The target was a transposase family protein from Clostridioides, possibly a single domain of it. The site was a surface made mostly of β-strands and adjoining loops, with hydrophobic and aromatic side chains in one part and several basic ones in another. The binder was an 89-residue minibinder. All structures and binding effects described here were computed, and none was measured.

Target sequence: MYELNLPEFILIDTYIHMNSIIFYVKPKKKPSSCIYCGGILYKHASTKRCAKDINIGNKKVTITINATRFKCPECKSTFTQQFDSIDYRDKVTKRLINHIILEARKKPLEQIAFETGLSITTVKKIVNHQNPF

Starting binder sequence: QKDITIIFIDVNEELKKKLKELAKKLLPYVKKYDDDGFEIEAVGNDLQLTFLEVKKEDEEKLRKEFEKALEKFLKENNVSKDKFLIILD

A model of the two together, with the target as the first chain:
Amino acid sequence: MYELNLPEFILIDTYIHMNSIIFYVKPKKKPSSCIYCGGILYKHASTKRCAKDINIGNKKVTITINATRFKCPECKSTFTQQFDSIDYRDKVTKRLINHIILEARKKPLEQIAFETGLSITTVKKIVNHQNPF
Amino acid sequence: QKDITIIFIDVNEELKKKLKELAKKLLPYVKKYDDDGFEIEAVGNDLQLTFLEVKKEDEEKLRKEFEKALEKFLKENNVSKDKFLIILD
């Protein structure tokens, strides 16, 4: 049995296919009010988000999030639900970011990209964010 | 209502482009119910396609049409059936 250990999410199911594990999850909490006006939010639409996470053994890990877009009728805006543990720009968990930074001290970035299933461009971007200069 | 999620594992950029074109041919089945019925998400070397909130009366038809189109696509592009996973929510 594989454990996710990301407290923002509730595990719905686990799929194991080839050299991949997919954790199918839903958010533990949903937003209670609009951040701009405090108004009531309505479900606008379902959406799926996903992110790569740290490998388990030799298996690449993807988290697929059954998320919601919310609508605030007062502001006439929609919000995609966000999570602190996910970096949406690179579609990775923040713990995978930290793992990659540490691995970059030991390995060529090409090897890290191969092992994680991320593009070399994404891996380089992650490592370069460590050094903003 | 159910989401139908298809995940293609370890696909190159050319194959991703072709898979996106394939999925667009199936949009009429979903779009007739709502504008937000389909999503494409690229994650690393994987591609995830989701038909959102498919009505129960359309599930079997959409599944059959997609499986037929996918089988043809896999044959034409020499892609193993092992590269994809279908999830029904």

Each candidate was made from the parent sequence, meaning the best design up to that point, and compared with it.

The first candidate, L47→F, left predicted affinity about the same. Neither side chain at this position in the binder's third strand made steady contact with the target, and the substitution was not kept.

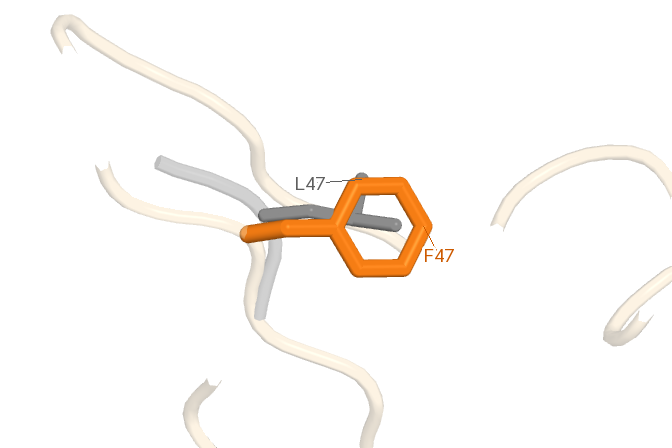
L47→F is shown with no target residue close enough to draw; in the close-ups the old side chain is gray, the new one orange and target residues blue. Dashes in these pictures mark polar contacts in a single prediction; the text goes by what most predictions agree on, which may be fewer bonds.

With L85→F, predicted affinity rose. Leucine in the binder's fourth strand had rested on target Y15 and H17, and phenylalanine also reached I16, S20 and I22. The broader ring probably covered this partly hydrophobic surface more fully. This candidate became the parent sequence.

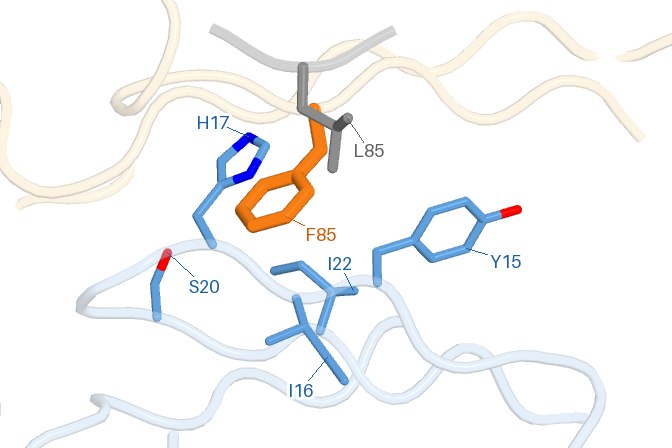
L85→F is shown with target Y15, I16, H17, S20 and I22.

I7→F was predicted to impair binding. Isoleucine in the first strand lay against target I22 and T64, whereas phenylalanine touched I22 and T62. Binder D10 also lost its salt bridge to target K60. A compact, branched side chain seemed to fit better here, and I7 stayed.

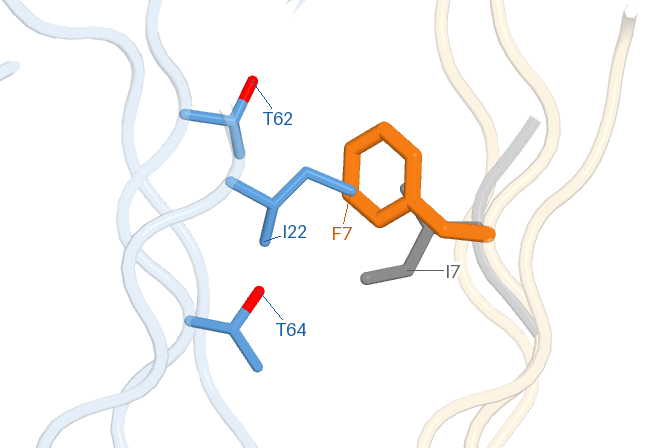
I7→F is shown with target I22, T62 and T64.

The modelled interface improved with N45→D. Aspartate preserved this binder loop's backbone hydrogen bond to target G117, settled against that glycine, and added salt bridges to target K52 and K60. Asparagine and aspartate are nearly the same size, so the likely benefit was a negative charge placed between lysines. D45 joined F85 in the parent sequence.

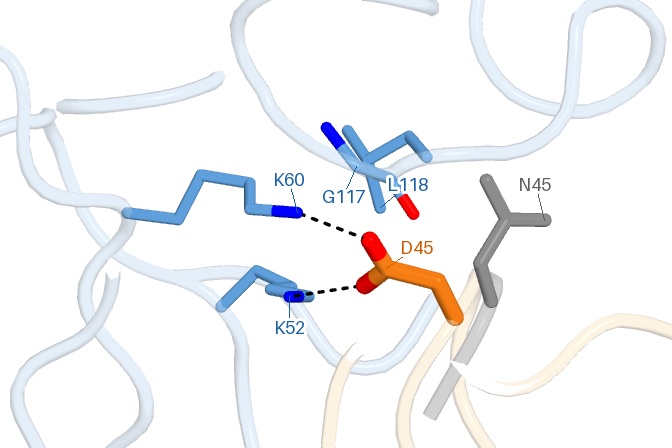
N45→D is shown with target K52, K60, G117 and L118.

K83→N made no appreciable difference to predicted affinity. Neither lysine nor asparagine in this binder loop engaged the target steadily, and the parent sequence was unchanged.

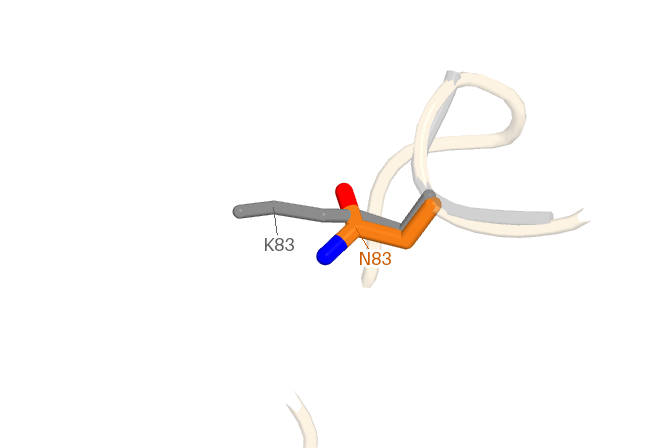
K83→N is shown with no target residue near enough to draw.

A42→P made the binder less likely to bind, by the model. The backbone hydrogen bond to target K91 survived, but binder E41 lost its salt bridge to target R49, and binder V43 came away from target K52. Proline restricts the backbone and may have distorted the second strand. Alanine was retained.

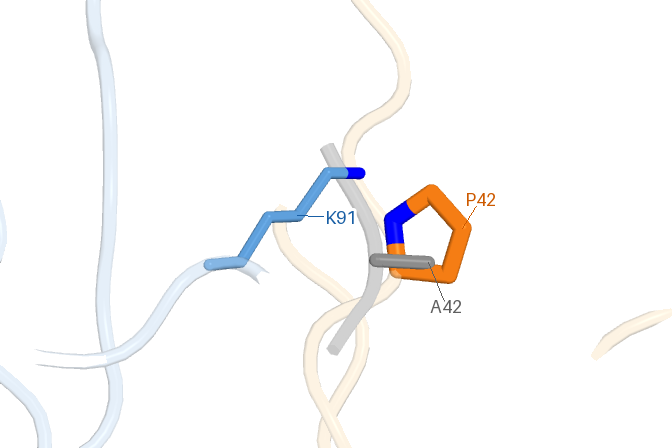
A42→P is shown with target K91.

Predicted affinity fell sharply with G44→W. The binder's loop glycine had only grazed target G117, L118 and S119. Tryptophan pressed against target K52, D90, L118 and T122 and hydrogen-bonded to the D90 backbone, but the binder's salt bridges from D10 to target K60 and from E41 to target R49 disappeared. The loop probably needed glycine's small size or flexibility, and the substitution was discarded.

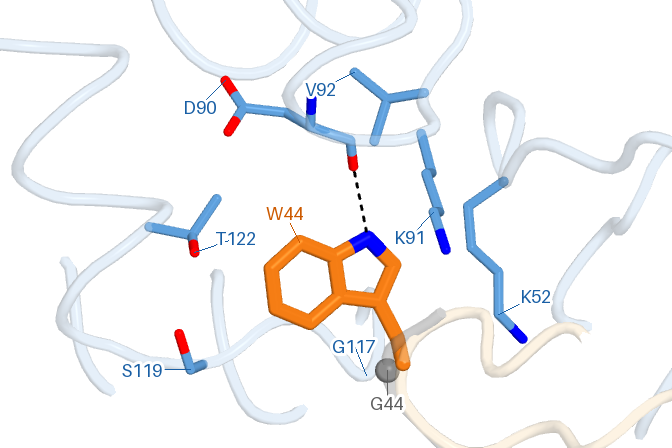
G44→W is shown with target K52, D90, K91, V92, G117, S119 and T122.

The modelled interface deteriorated with V43→D. Valine had nestled against target C50, K52 and K91, whereas aspartate hydrogen-bonded to target S119 and T122. The whole binder shifted, and its I7 left target I22 and T64. Nearby lysines did not make an acid suitable here, perhaps because valine had been using the nonpolar parts of their side chains. V43 remained.

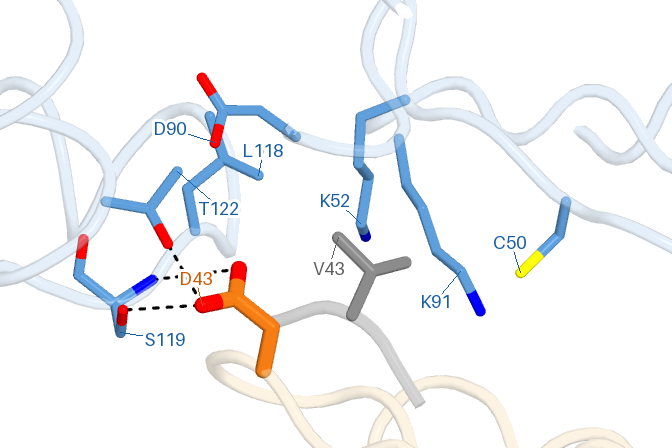
V43→D is shown with target C50, K52, D90, K91, L118, S119 and T122.

For E41→Q, predicted affinity was essentially unchanged. Glutamate in the second strand had formed salt bridges with target R49 and K91. Glutamine still lay along R49 and hydrogen-bonded to K91, suggesting that a neutral polar group could serve about as well. The parent sequence kept glutamate.

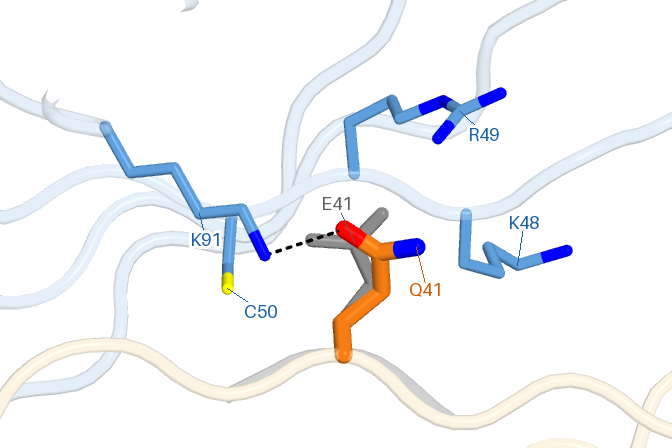
E41→Q is shown with target K48, R49, C50 and K91.

I9→F was predicted to impair binding severely. Isoleucine touched target H17 and S20, and phenylalanine extended to I22 as well. However, binder I7 lost contact with target T64, and binder D45 lost its salt bridge to target K52. The ring may have crowded a surface already occupied by binder I7 and F85, and it was not adopted.

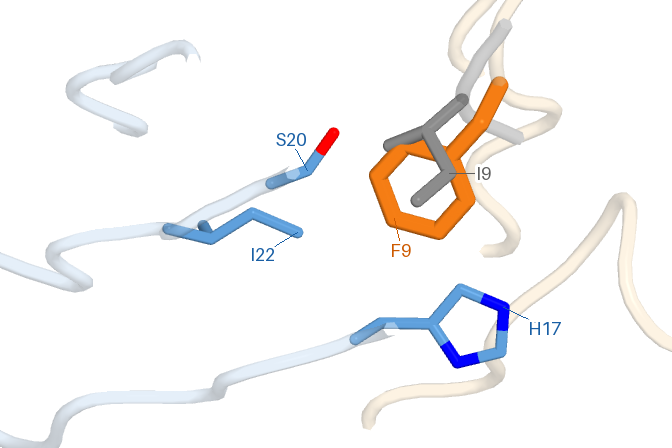
I9→F is shown with target H17, S20 and I22.

The combination D3→Q + L47→F + L52→A raised predicted affinity. At binder position 3, aspartate had hydrogen-bonded to target S46 and formed a salt bridge with K48. Glutamine instead hydrogen-bonded to the S46 backbone and to K48. Alanine at 52 gave up leucine's contact with target S46, while F47 stayed clear of the target. Elsewhere, binder Y33 and E41 gained hydrogen bonds to the backbone of target S46 and C50, respectively. L47→F had been neutral in an earlier background, but no single substitution could be credited. All three entered the parent sequence.

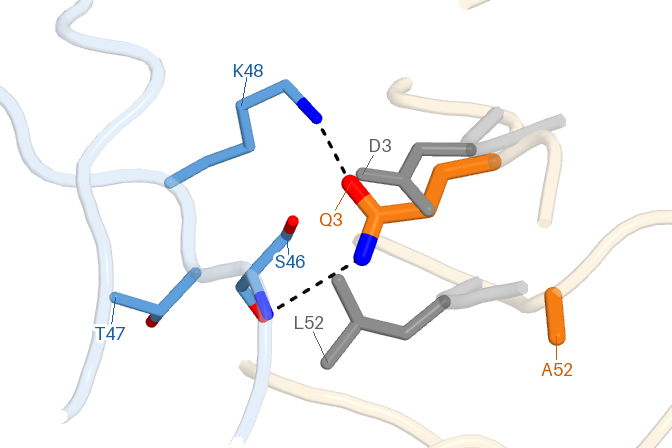
D3→Q and L52→A are shown with target S46, T47 and K48.

When A42→P was made in this new parent sequence, predicted affinity fell. The backbone bond to target K91 again persisted, but binder Y33 lost its bond to target S46, and binder Q48 left target C50. The different losses were still consistent with proline straining the strand, and A42 stayed.

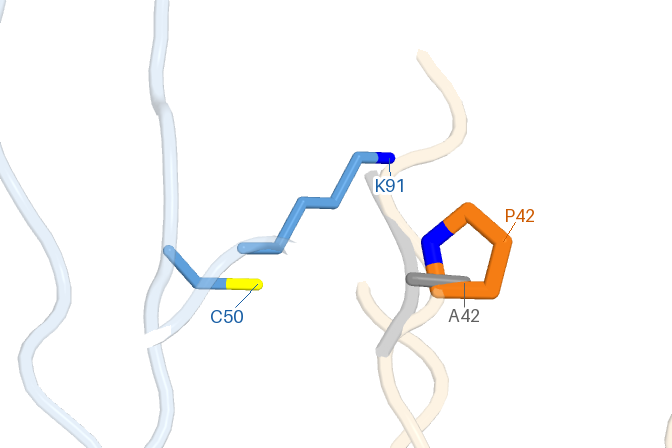
A42→P is shown with target C50 and K91.

The candidate V43→A + L49→V + I87→R was less likely to bind, by the model. Alanine at 43 touched target C50 and A51 but lacked valine's contacts with K52 and K91. Binder position 49 had no steady partner before or after. Isoleucine at 87 had lain on target Y15 and Y24, while arginine kept the Y24 contact, hydrogen-bonded to Y15 and formed a salt bridge with target D13. Reduced nonpolar packing was a plausible cause, though the effects could not be separated. None was kept.

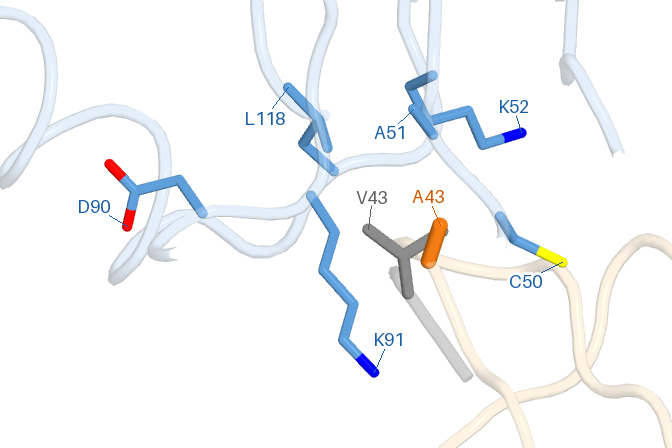
V43→A is shown with target C50, A51, K52, D90, K91 and L118.

F66→L lowered predicted affinity. Neither residue in the binder's second helix touched the target steadily, so direct contacts did not explain the result. Binder Y33 lost its bond to target S46, possibly through altered packing within the binder. F66 was retained.

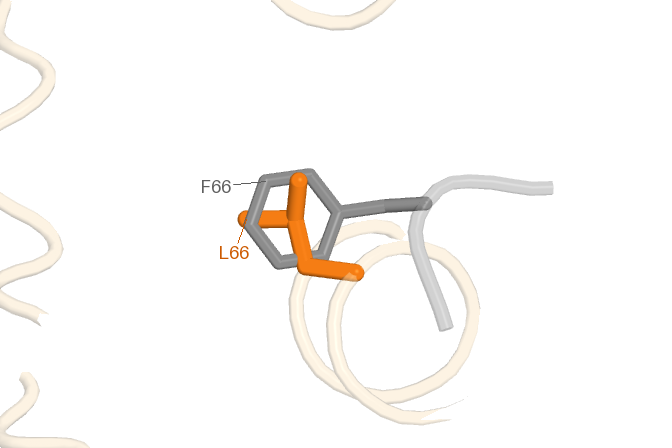
F66→L is shown with no target residue within drawing range.

With Q3→D + V43→A + I87→R, the modelled interface deteriorated. Aspartate at 3 recovered its salt bridge to target K48 but bonded to the S46 side chain instead of the backbone. Binder A43 again missed target K52 and K91, and binder R87 paired with target D13 while leaving Y15. The added salt bridges apparently failed to offset the losses, and the parent sequence stood.

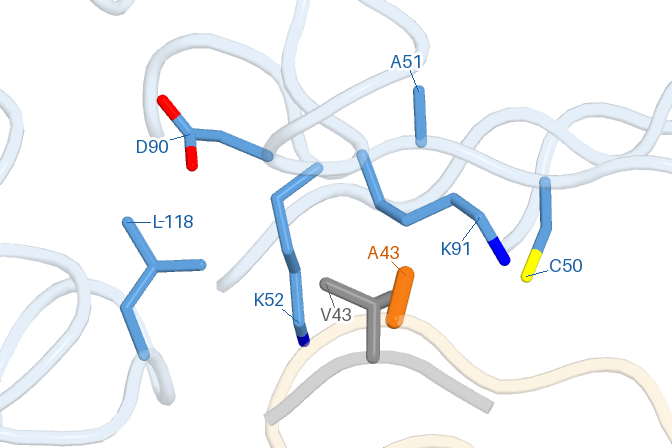
V43→A is shown with target C50, A51, K52, D90, K91 and L118.

I7→F + A42→P + I87→R produced a large fall in predicted affinity. Binder F7 maintained isoleucine's contacts with target I22 and T64, and binder R87 touched Y15 and Y24 while adding polar bonds to D13 and Y15. Binder P42, however, lost the backbone bond to target K91. The first two substitutions had each been unfavorable alone, so their penalties may have accumulated, while arginine's share remained unknown. The set was dropped.

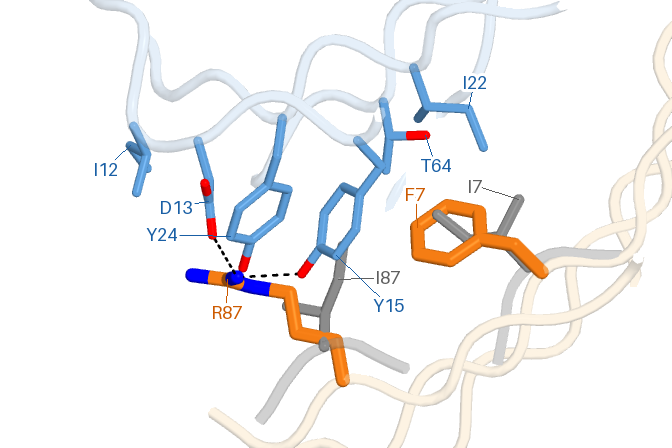
I87→R and I7→F are shown with target I12, D13, Y15, I22, Y24 and T64.

Y33→F left predicted affinity roughly level. Removing the hydroxyl from this binder loop residue abolished its hydrogen bond to the target S46 backbone, while binder D34 gained a salt bridge to target R69. The hydrogen bond therefore seemed dispensable or replaceable, and its loss was unlikely to explain the earlier declines by itself. Tyrosine stayed.

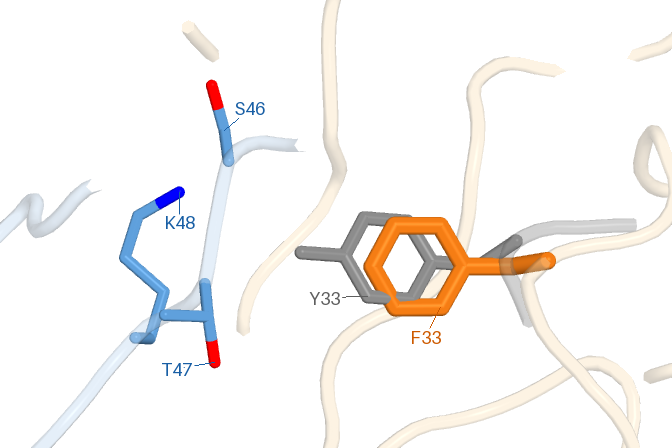
Y33→F is shown with target S46, T47 and K48.

The best design overall carried D3→Q + N45→D + L47→F + L52→A + L85→F. Its interface was modelled with confidence, and its predicted binding was far better than that of the starting binder.

Final binder sequence: QKQITIIFIDVNEELKKKLKELAKKLLPYVKKYDDDGFEIEAVGDDFQLTFAEVKKEDEEKLRKEFEKALEKFLKENNVSKDKFFIILD

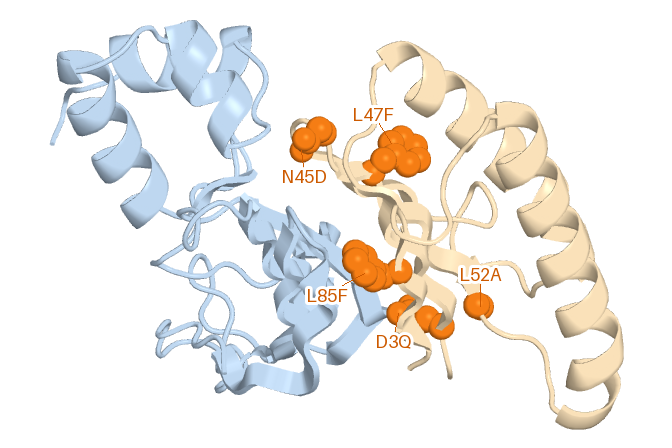
The final complex is shown with the target in pale blue, the binder in pale orange and the side chains that differ from the start as orange spheres.

For this target, the predictions favored closely fitted nonpolar packing beside well-placed acids. On the surface formed by target Y15, H17, I22 and Y24, they favored phenylalanine at binder position 85 and isoleucine at 7 and 9. Isoleucine also remained at 87, although its replacement was only tested in combinations. Near target K52 and K60, they favored aspartate at binder position 45, supported by D10 and D46, with valine at 43 against target C50, K52 and K91. Binder position 41 accepted glutamate or glutamine, and the best design met target S46 and K48 with glutamine at 3.

The predictions disfavored phenylalanine at binder positions 7 and 9, proline at 42, aspartate at 43, tryptophan in place of G44, and leucine in place of F66, even though that residue lay away from the interface. New contacts at a substituted position were a poor guide to predicted binding when established contacts elsewhere were lost.